# Shaping a minibinder for a PqqD family protein

The starting design is an 87-residue helical minibinder that rests its first and third helices against a PqqD family protein from Micrococcaceae.

Target: MDKWYRPSGIAFELCEEAVYVLDLRDLQGDLRPRALQGPAAAIWLTLGTVDSPCPELDLVKSVAEEYGMELHEIEGPALDFLRDLESAGLAERMHA

Starting design: LRRRRASFEERIRNMRRLLEVLARRVKDPEAKEYIKRLLDELSRAEEEYYRYVRENEEEKREALEEETDEILKDIFEFVLEIISAAL

Folding the sequences together gives this model.
Amino acid sequence: MDKWYRPSGIAFELCEEAVYVLDLRDLQGDLRPRALQGPAAAIWLTLGTVDSPCPELDLVKSVAEEYGMELHEIEGPALDFLRDLESAGLAERMHA
Amino acid sequence: LRRRRASFEERIRNMRRLLEVLARRVKDPEAKEYIKRLLDELSRAEEEYYRYVRENEEEKREALEEETDEILKDIFEFVLEIISAAL
């Protein structure tokens, strides 16, 4: 089972109803915050750290419970978002 | 959902790095001076945090973290406004 975590060096804060994420590791480029809302923000906030990564199933369950959805309704979209974060370098996987 | 924010230390470290970058990039001298004041405020909060940890003052540490939580959110919103104004 894959576990997911946020790498160090990424600043984020919950402001109003959105989580704003800014990658401090890429400070030589554009400072471009990413705004995450709803289920995307929930996924982001549930990610672990390198020392305590979060199991993929726990991430999906947590979001499903928060939004009153069944796992099969949200699992696909949630996994797609996790892979988008991975592709952007904002989340990393660890095999357990 | 209880898995929300980075630790106090991580939030302070990240905000300091961000403010230092902005202080170098912002041209407006009033904005630069305000950013320096924000950096000083973070340093004072960090000093109090470690003092309370060292002295085992758990209740004061928790109160400081709660107070600082709102300050950090306000600073981050300010940072987002500066970035949006096309640095």

On binder helix 1, Arg11 forms a salt bridge with target Glu13, while Asn14, Arg17 and Leu18 gather around target Leu24. On helix 3, Phe76, Leu80 and Ile83 cover a largely hydrophobic patch that includes target Tyr20, Leu22, Leu31 and Pro33. Ala6, in the binder's N-terminal loop, touches target Phe12.

Nothing here is measured; all structures and outcomes are computed predictions. Each mutant is compared with the template, the best design so far, and all substitutions are in the binder.

## The N-terminal loop and helix 1

Does Arg3Phe damage binding to the target?

Result: It doesn't; predicted binding improves, and this mutant becomes the template. Arg3 only grazes target Leu45, whereas Phe3 settles against target Ala42 and Leu45. An aromatic ring probably suits this nonpolar patch better than a charged group does.

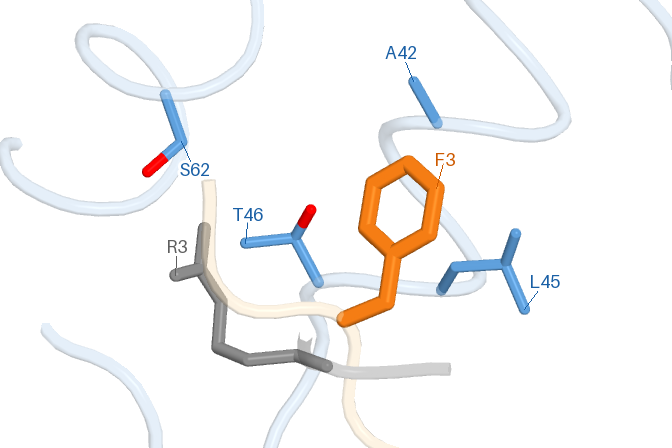
Arg3Phe, with the old side chain gray, the new one orange, and target Ala42, Leu45, Thr46 and Ser62 blue. In every panel, a dashed line is a polar contact in that particular model; a bond that most other predictions lack is treated as absent in the text.

Could Glu10Ser cost the binder some of its grip?

Result: Yes, the modelled grip loosens greatly. The mutant cannot be placed reliably on the target. Glu10 has no lasting target contact, so contacts do not explain the loss.

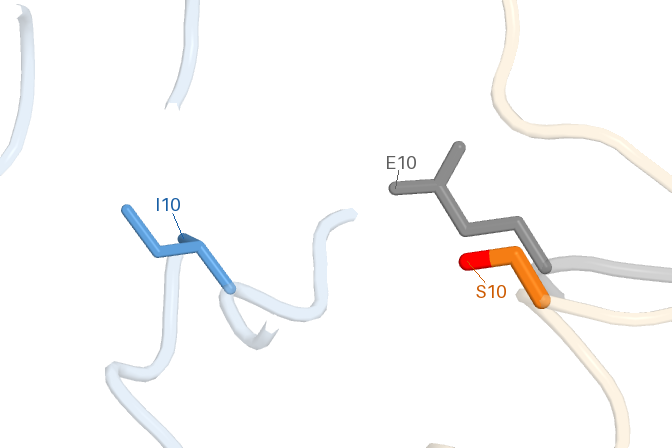
Glu10Ser beside target Ile10.

Suppose someone swaps in Asn14Gly/Arg16Leu. Is that an upgrade?

Result: No, the prediction is more of a wash, and the template stays. Asn14 hydrogen-bonds to the backbone of target Ile10 and rests on target Ala11 and Leu24; glycine merely brushes them. Neither residue at position 16 engages the target. The binder shifts, and new bonds from its Arg2 to target Ser62 and Glu66 may compensate.

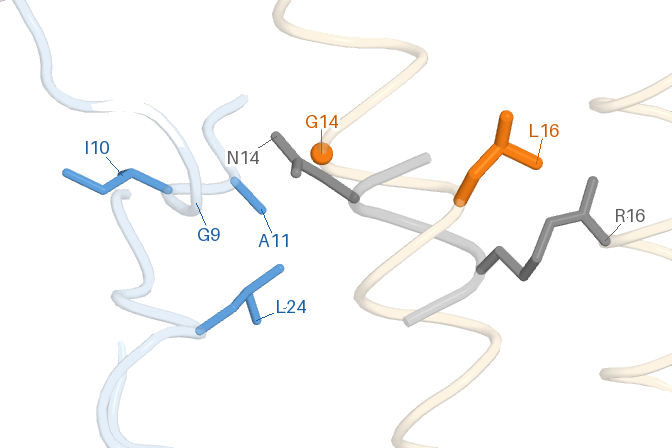
Asn14Gly/Arg16Leu with target Gly9, Ile10, Ala11 and Leu24.

## Helices 3 and 1 around target Ala11

True or false: with Val79Gly, the binder no longer binds as well as the template.

Result: False; it is predicted to bind better, and Gly79 is carried forward. Neither residue contacts the target steadily, but binder Phe76 now reaches target Ala11 and Leu22, while binder Leu18 leaves that leucine. Removing bulk may let helix 3 settle differently.

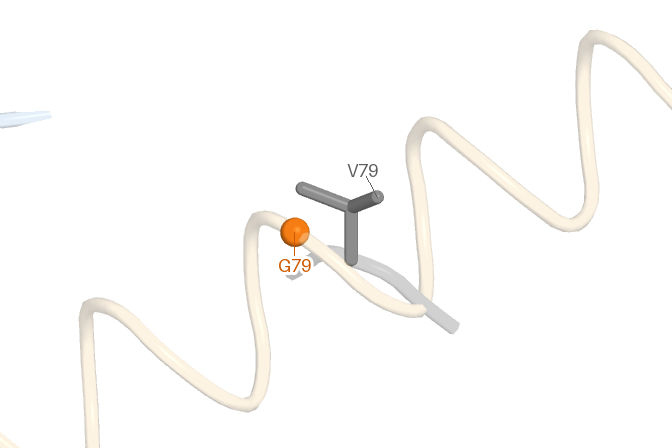
Val79Gly, with no target residue close enough to draw.

Does Asn14Lys weaken or strengthen the association?

Result: It weakens the predicted association severely. No dependable binding arrangement emerges. A long, charged lysine probably fits poorly where asparagine meets target Ile10, Ala11 and Leu24.

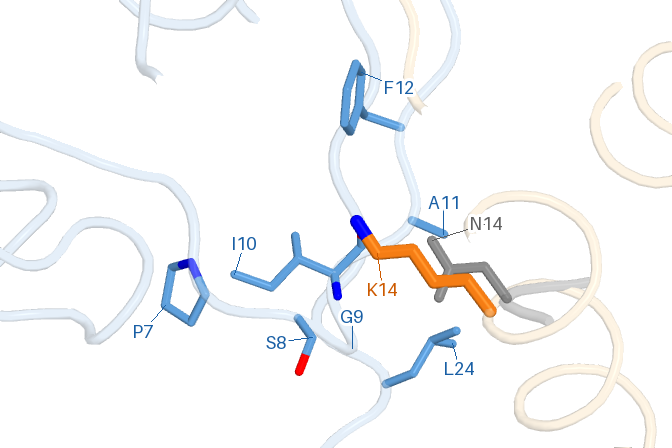
Asn14Lys laid onto the template's pose, near target Ile10, Ala11, Phe12 and Leu24.

What happens to affinity when Asn14Gln is introduced?

Result: Predicted affinity falls. Glutamine still touches target Ala11 and Leu24 but loses the hydrogen bond to target Ile10, suggesting that one extra methylene misplaces the amide. The binder's loop also loses contacts, although its Arg5 gains a salt bridge with target Glu13.

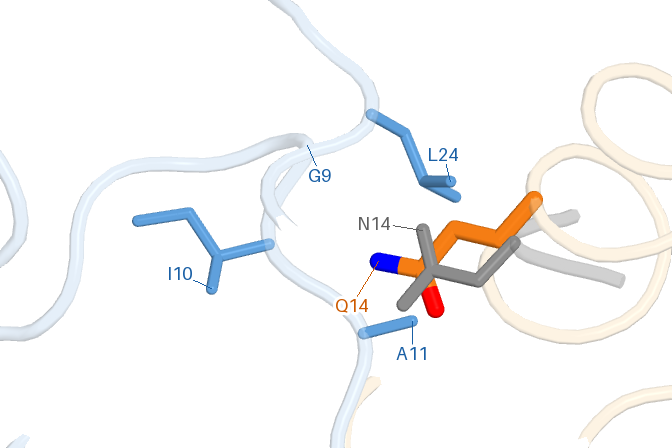
Asn14Gln with target Gly9, Ile10, Ala11 and Leu24.

## Around target Glu13, Leu24 and Leu45

Does Phe3Leu/Arg11Phe damage binding?

Result: It does; predicted binding suffers badly. The mutant finds no reliable position. It gives up both the ring against target Ala42 and Leu45 and the charge paired with target Glu13, so either substitution could be responsible.

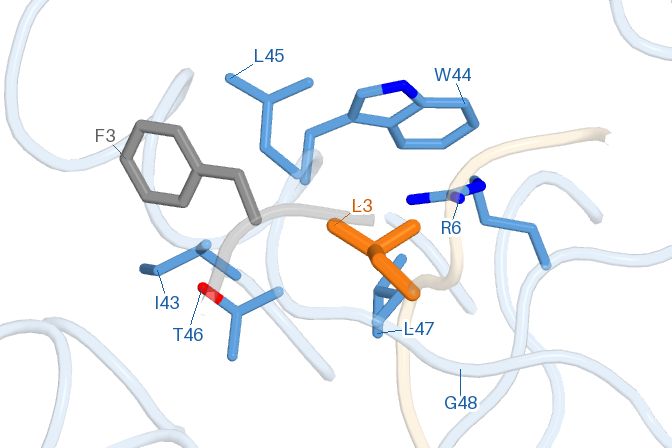
Phe3Leu laid onto the template's pose, near target Arg6, Leu45 and Thr46.

Could Arg17Lys/Lys73Ile cost the binder some grip?

Result: No, the modelled grip tightens, and both substitutions join the template. Lys17 keeps arginine's contacts with target Leu24 and Leu27 and adds a hydrogen bond to the former's backbone. Position 73 only skims target Glu13, before and after. The new bond may help, but neither substitution is tested alone.

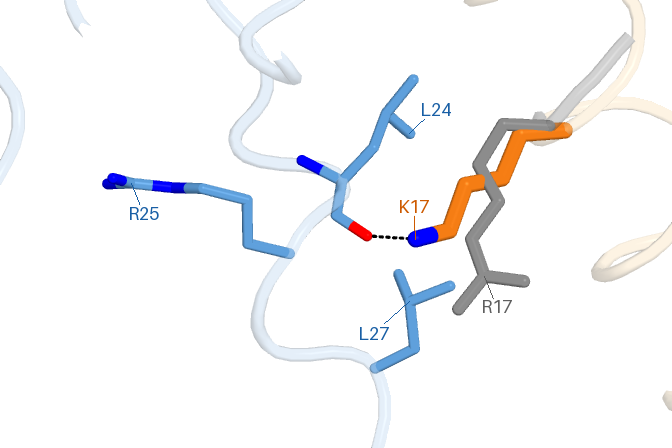
Arg17Lys with target Leu24, Arg25 and Leu27.

## Along the N-terminal loop

Suppose Ser7Phe is swapped in. Is that an upgrade?

Result: No, a large predicted downgrade. Ser7 has no regular target partner, while Phe7 reaches target Leu45. The binder shifts, its Phe3 leaves target Ala42, and its Arg4 loses backbone hydrogen bonds to target Arg6 and Leu45. The new ring appears to unseat the loop.

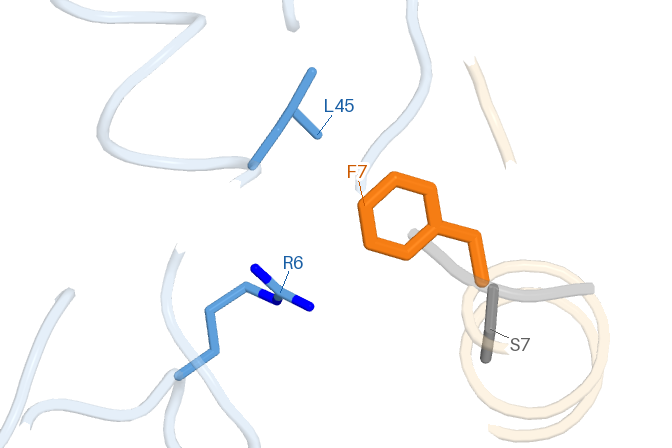
Ser7Phe near target Arg6 and Leu45, with the template laid onto the mutant's pose.

True or false: with Arg2Lys/Phe3Tyr, the binder falls short of the template.

Result: False; it is expected to bind better, and both substitutions are kept. Tyr3 preserves the packing against target Ala42 and Leu45 and adds a hydrogen bond to target Glu66. Position 2 loses its faint contacts, while binder Leu1 gains target Thr46 and Asp58. Tyrosine's hydroxyl is a plausible contributor, though its effect is not isolated.

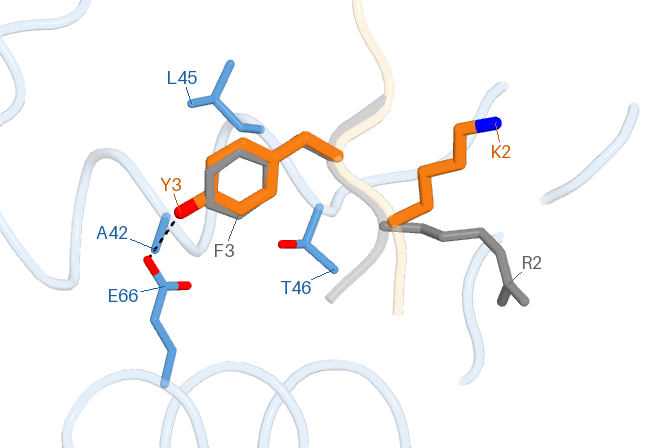
Arg2Lys/Phe3Tyr with target Ala42, Leu45, Thr46 and Glu66.

Does Ser7Phe/Glu55Arg weaken or strengthen the association?

Result: It greatly weakens the computed association. Unlike serine, Phe7 leans on target Arg6 and Phe12, but the binder moves and its Leu1 leaves target Thr46, Asp58 and Ser62. Position 55, on helix 2, has no stable target contact either way. The shift recalls Ser7Phe alone.

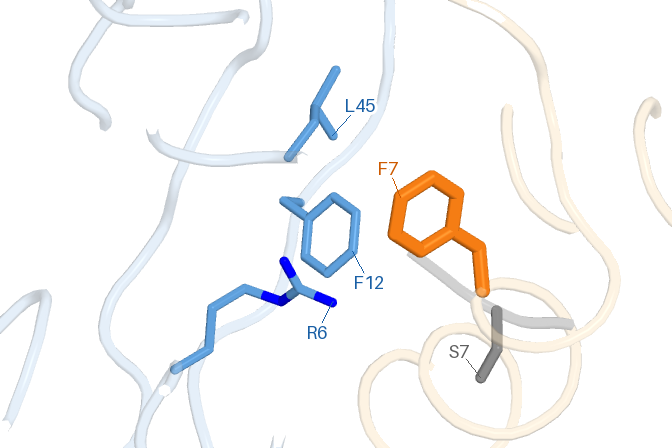
Ser7Phe near target Arg6, Phe12 and Leu45, with the template laid onto the mutant's pose.

What happens to affinity with Ala6Gly?

Result: Predicted affinity falls sharply. Alanine sits against target Phe12, which glycine hardly reaches. Losing the methyl group probably costs hydrophobic packing and makes the loop more flexible.

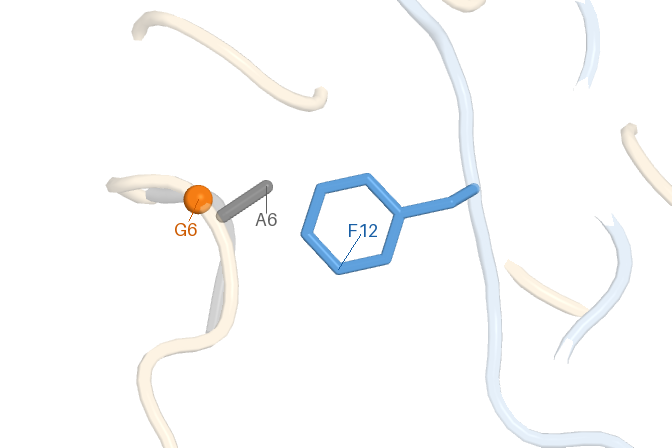
Ala6Gly beside target Phe12.

## Helix 1 and the loop leading into it

Does Asn14Gly on its own damage binding?

Result: It does; predicted binding suffers heavily. Glycine has no side chain to offer target Ala11 and Leu24, and the binder's placement becomes uncertain. Its earlier tolerance, alongside Arg16Leu in an older template, suggests that the cost depends on the surrounding sequence.

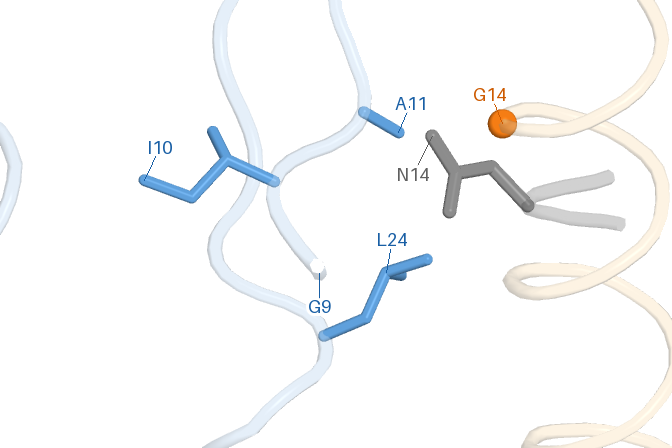
Asn14Gly with target Gly9, Ile10, Ala11 and Leu24.

Could Arg4Glu cost the binder some grip?

Result: Yes, the modelled grip loosens drastically. Glutamate keeps the backbone hydrogen bonds to target Arg6 and Leu45, but loses arginine's packing against target Gly48 and hydrogen bonds to target Ser52. Binder Leu1 and Tyr3 also lose contacts. A shorter, acidic side chain apparently cannot replace this long hydrogen-bond donor.

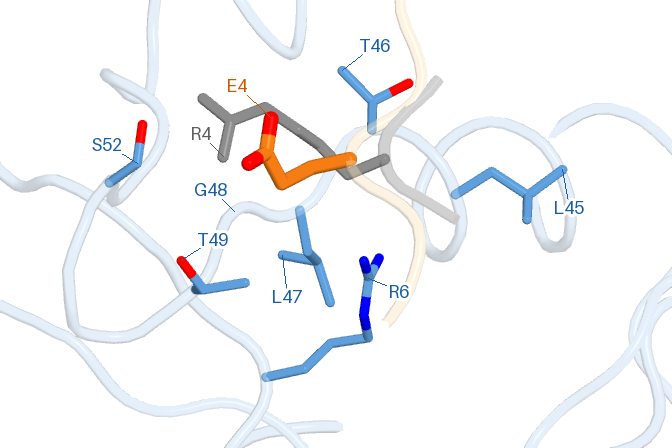
Arg4Glu with target Arg6, Leu45, Gly48 and Ser52.

Suppose Ser7Phe goes alone into the current template. Is that an upgrade?

Result: No, a steep predicted downgrade. The ring adds contacts with target Arg6, Phe12 and Leu45, but the binder shifts and its Leu1 loses target Thr46, Asp58 and Ser62. The added packing seems not to repay the displacement.

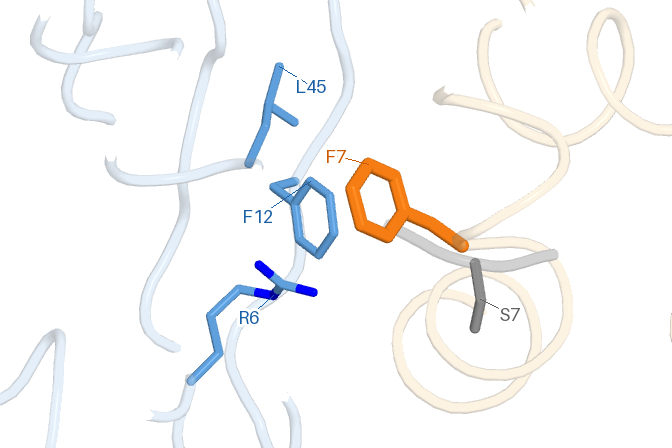
Ser7Phe among target Arg6, Phe12 and Leu45, with the template laid onto the mutant's pose.

True or false: with Ser7Phe/Asn14Gly, the binder no longer matches the template.

Result: True; it is predicted to bind far less well. Phe7 again meets target Arg6, Phe12 and Leu45 as binder Leu1 is displaced, and Gly14 only grazes asparagine's former partners. Each substitution fares poorly alone in this template, and neither rescues the other.

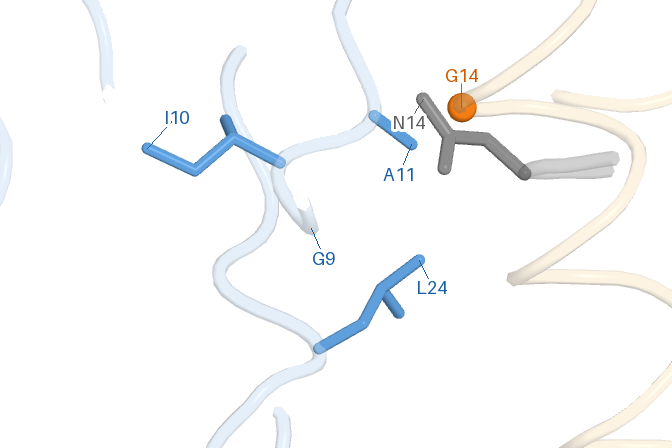
Asn14Gly in the double mutant, with target Gly9, Ile10, Ala11 and Leu24.

Does Glu10Ser/Arg24Ala weaken or strengthen the association?

Result: It weakens the predicted association severely. Glu10 and Arg24 give up only glancing contacts with target Ile10 and Leu27, respectively, yet the binder shifts and its Leu1 and Tyr3 lose packing. Given the earlier Glu10Ser mutant, glutamate may matter indirectly, perhaps by favoring a helix more than serine does.

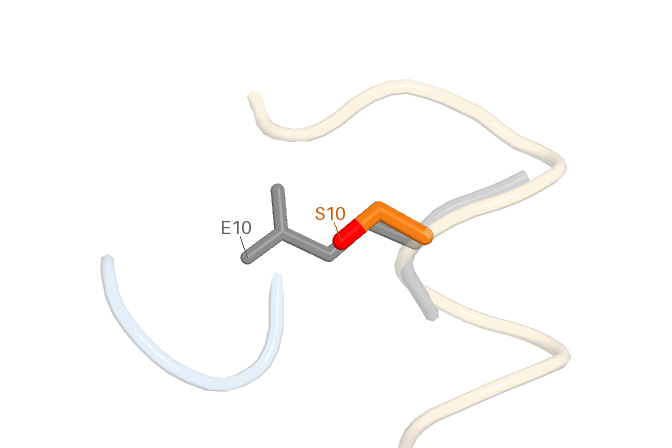
Glu10Ser, with the template laid onto the mutant's pose and no target residue close enough to draw.

What happens to affinity when Phe8Trp is introduced?

Result: Predicted affinity holds about steady, and the template keeps Phe8. Neither ring, on helix 1, engages the target consistently. Binder Ile73 gains contact with target Glu13, without evident benefit.

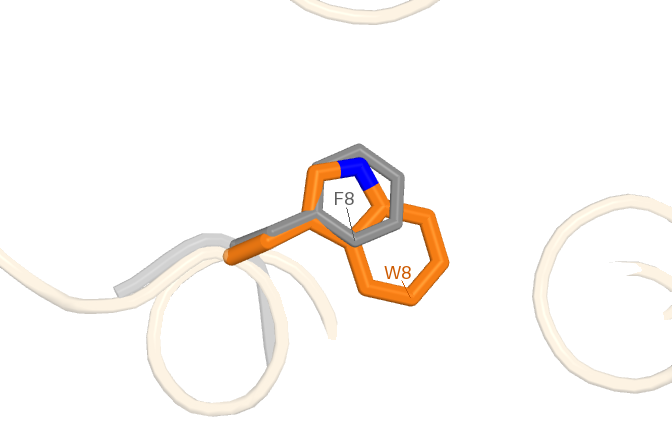
Phe8Trp, with no target residue close enough to draw.

## The whole interface

The best design carries Arg2Lys/Arg3Tyr/Arg17Lys/Lys73Ile/Val79Gly. It is predicted to bind far better than the start, with a confidently modelled interface.

Final design: LKYRRASFEERIRNMRKLLEVLARRVKDPEAKEYIKRLLDELSRAEEEYYRYVRENEEEKREALEEETDEILIDIFEFGLEIISAAL

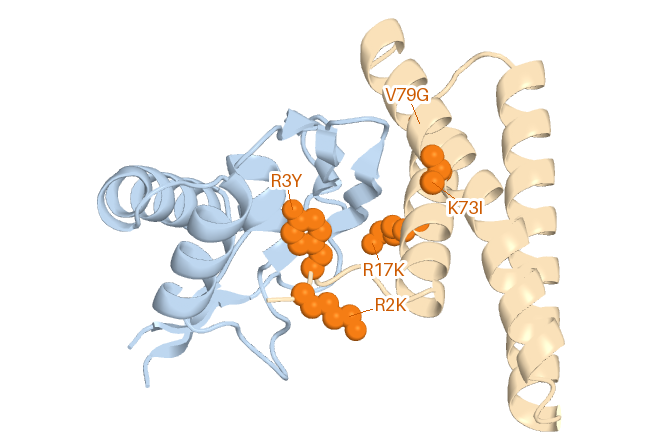
The final complex, with the target pale blue, the binder pale orange and the side chains that differ from the start as orange spheres.

The predictions favor a binder with a well-seated N-terminal loop. Position 3 suits an aromatic ring against target Ala42 and Leu45, with tyrosine also reaching target Glu66. Position 4 suits arginine, bonding to target Ser52. Leu1 lies against target Thr46, Asp58 and Ser62, and Ala6 supplies a methyl group for target Phe12.

On helix 1, the favored design pairs Arg11 with target Glu13, fits the compact Asn14 against target Ala11 and Leu24, and lays Lys17 across target Leu24 and Leu27. On helix 3, hydrophobic Phe76, Leu80 and Ile83, never varied here, cover the patch around target Tyr20, Leu22 and Pro33, with glycine preferred to valine at binder position 79.

The predictions argue against phenylalanine at binder position 7, glutamate at 4, glycine at 6 and serine at 10. At position 14, they disfavor the longer lysine and glutamine, and glycine is a risk.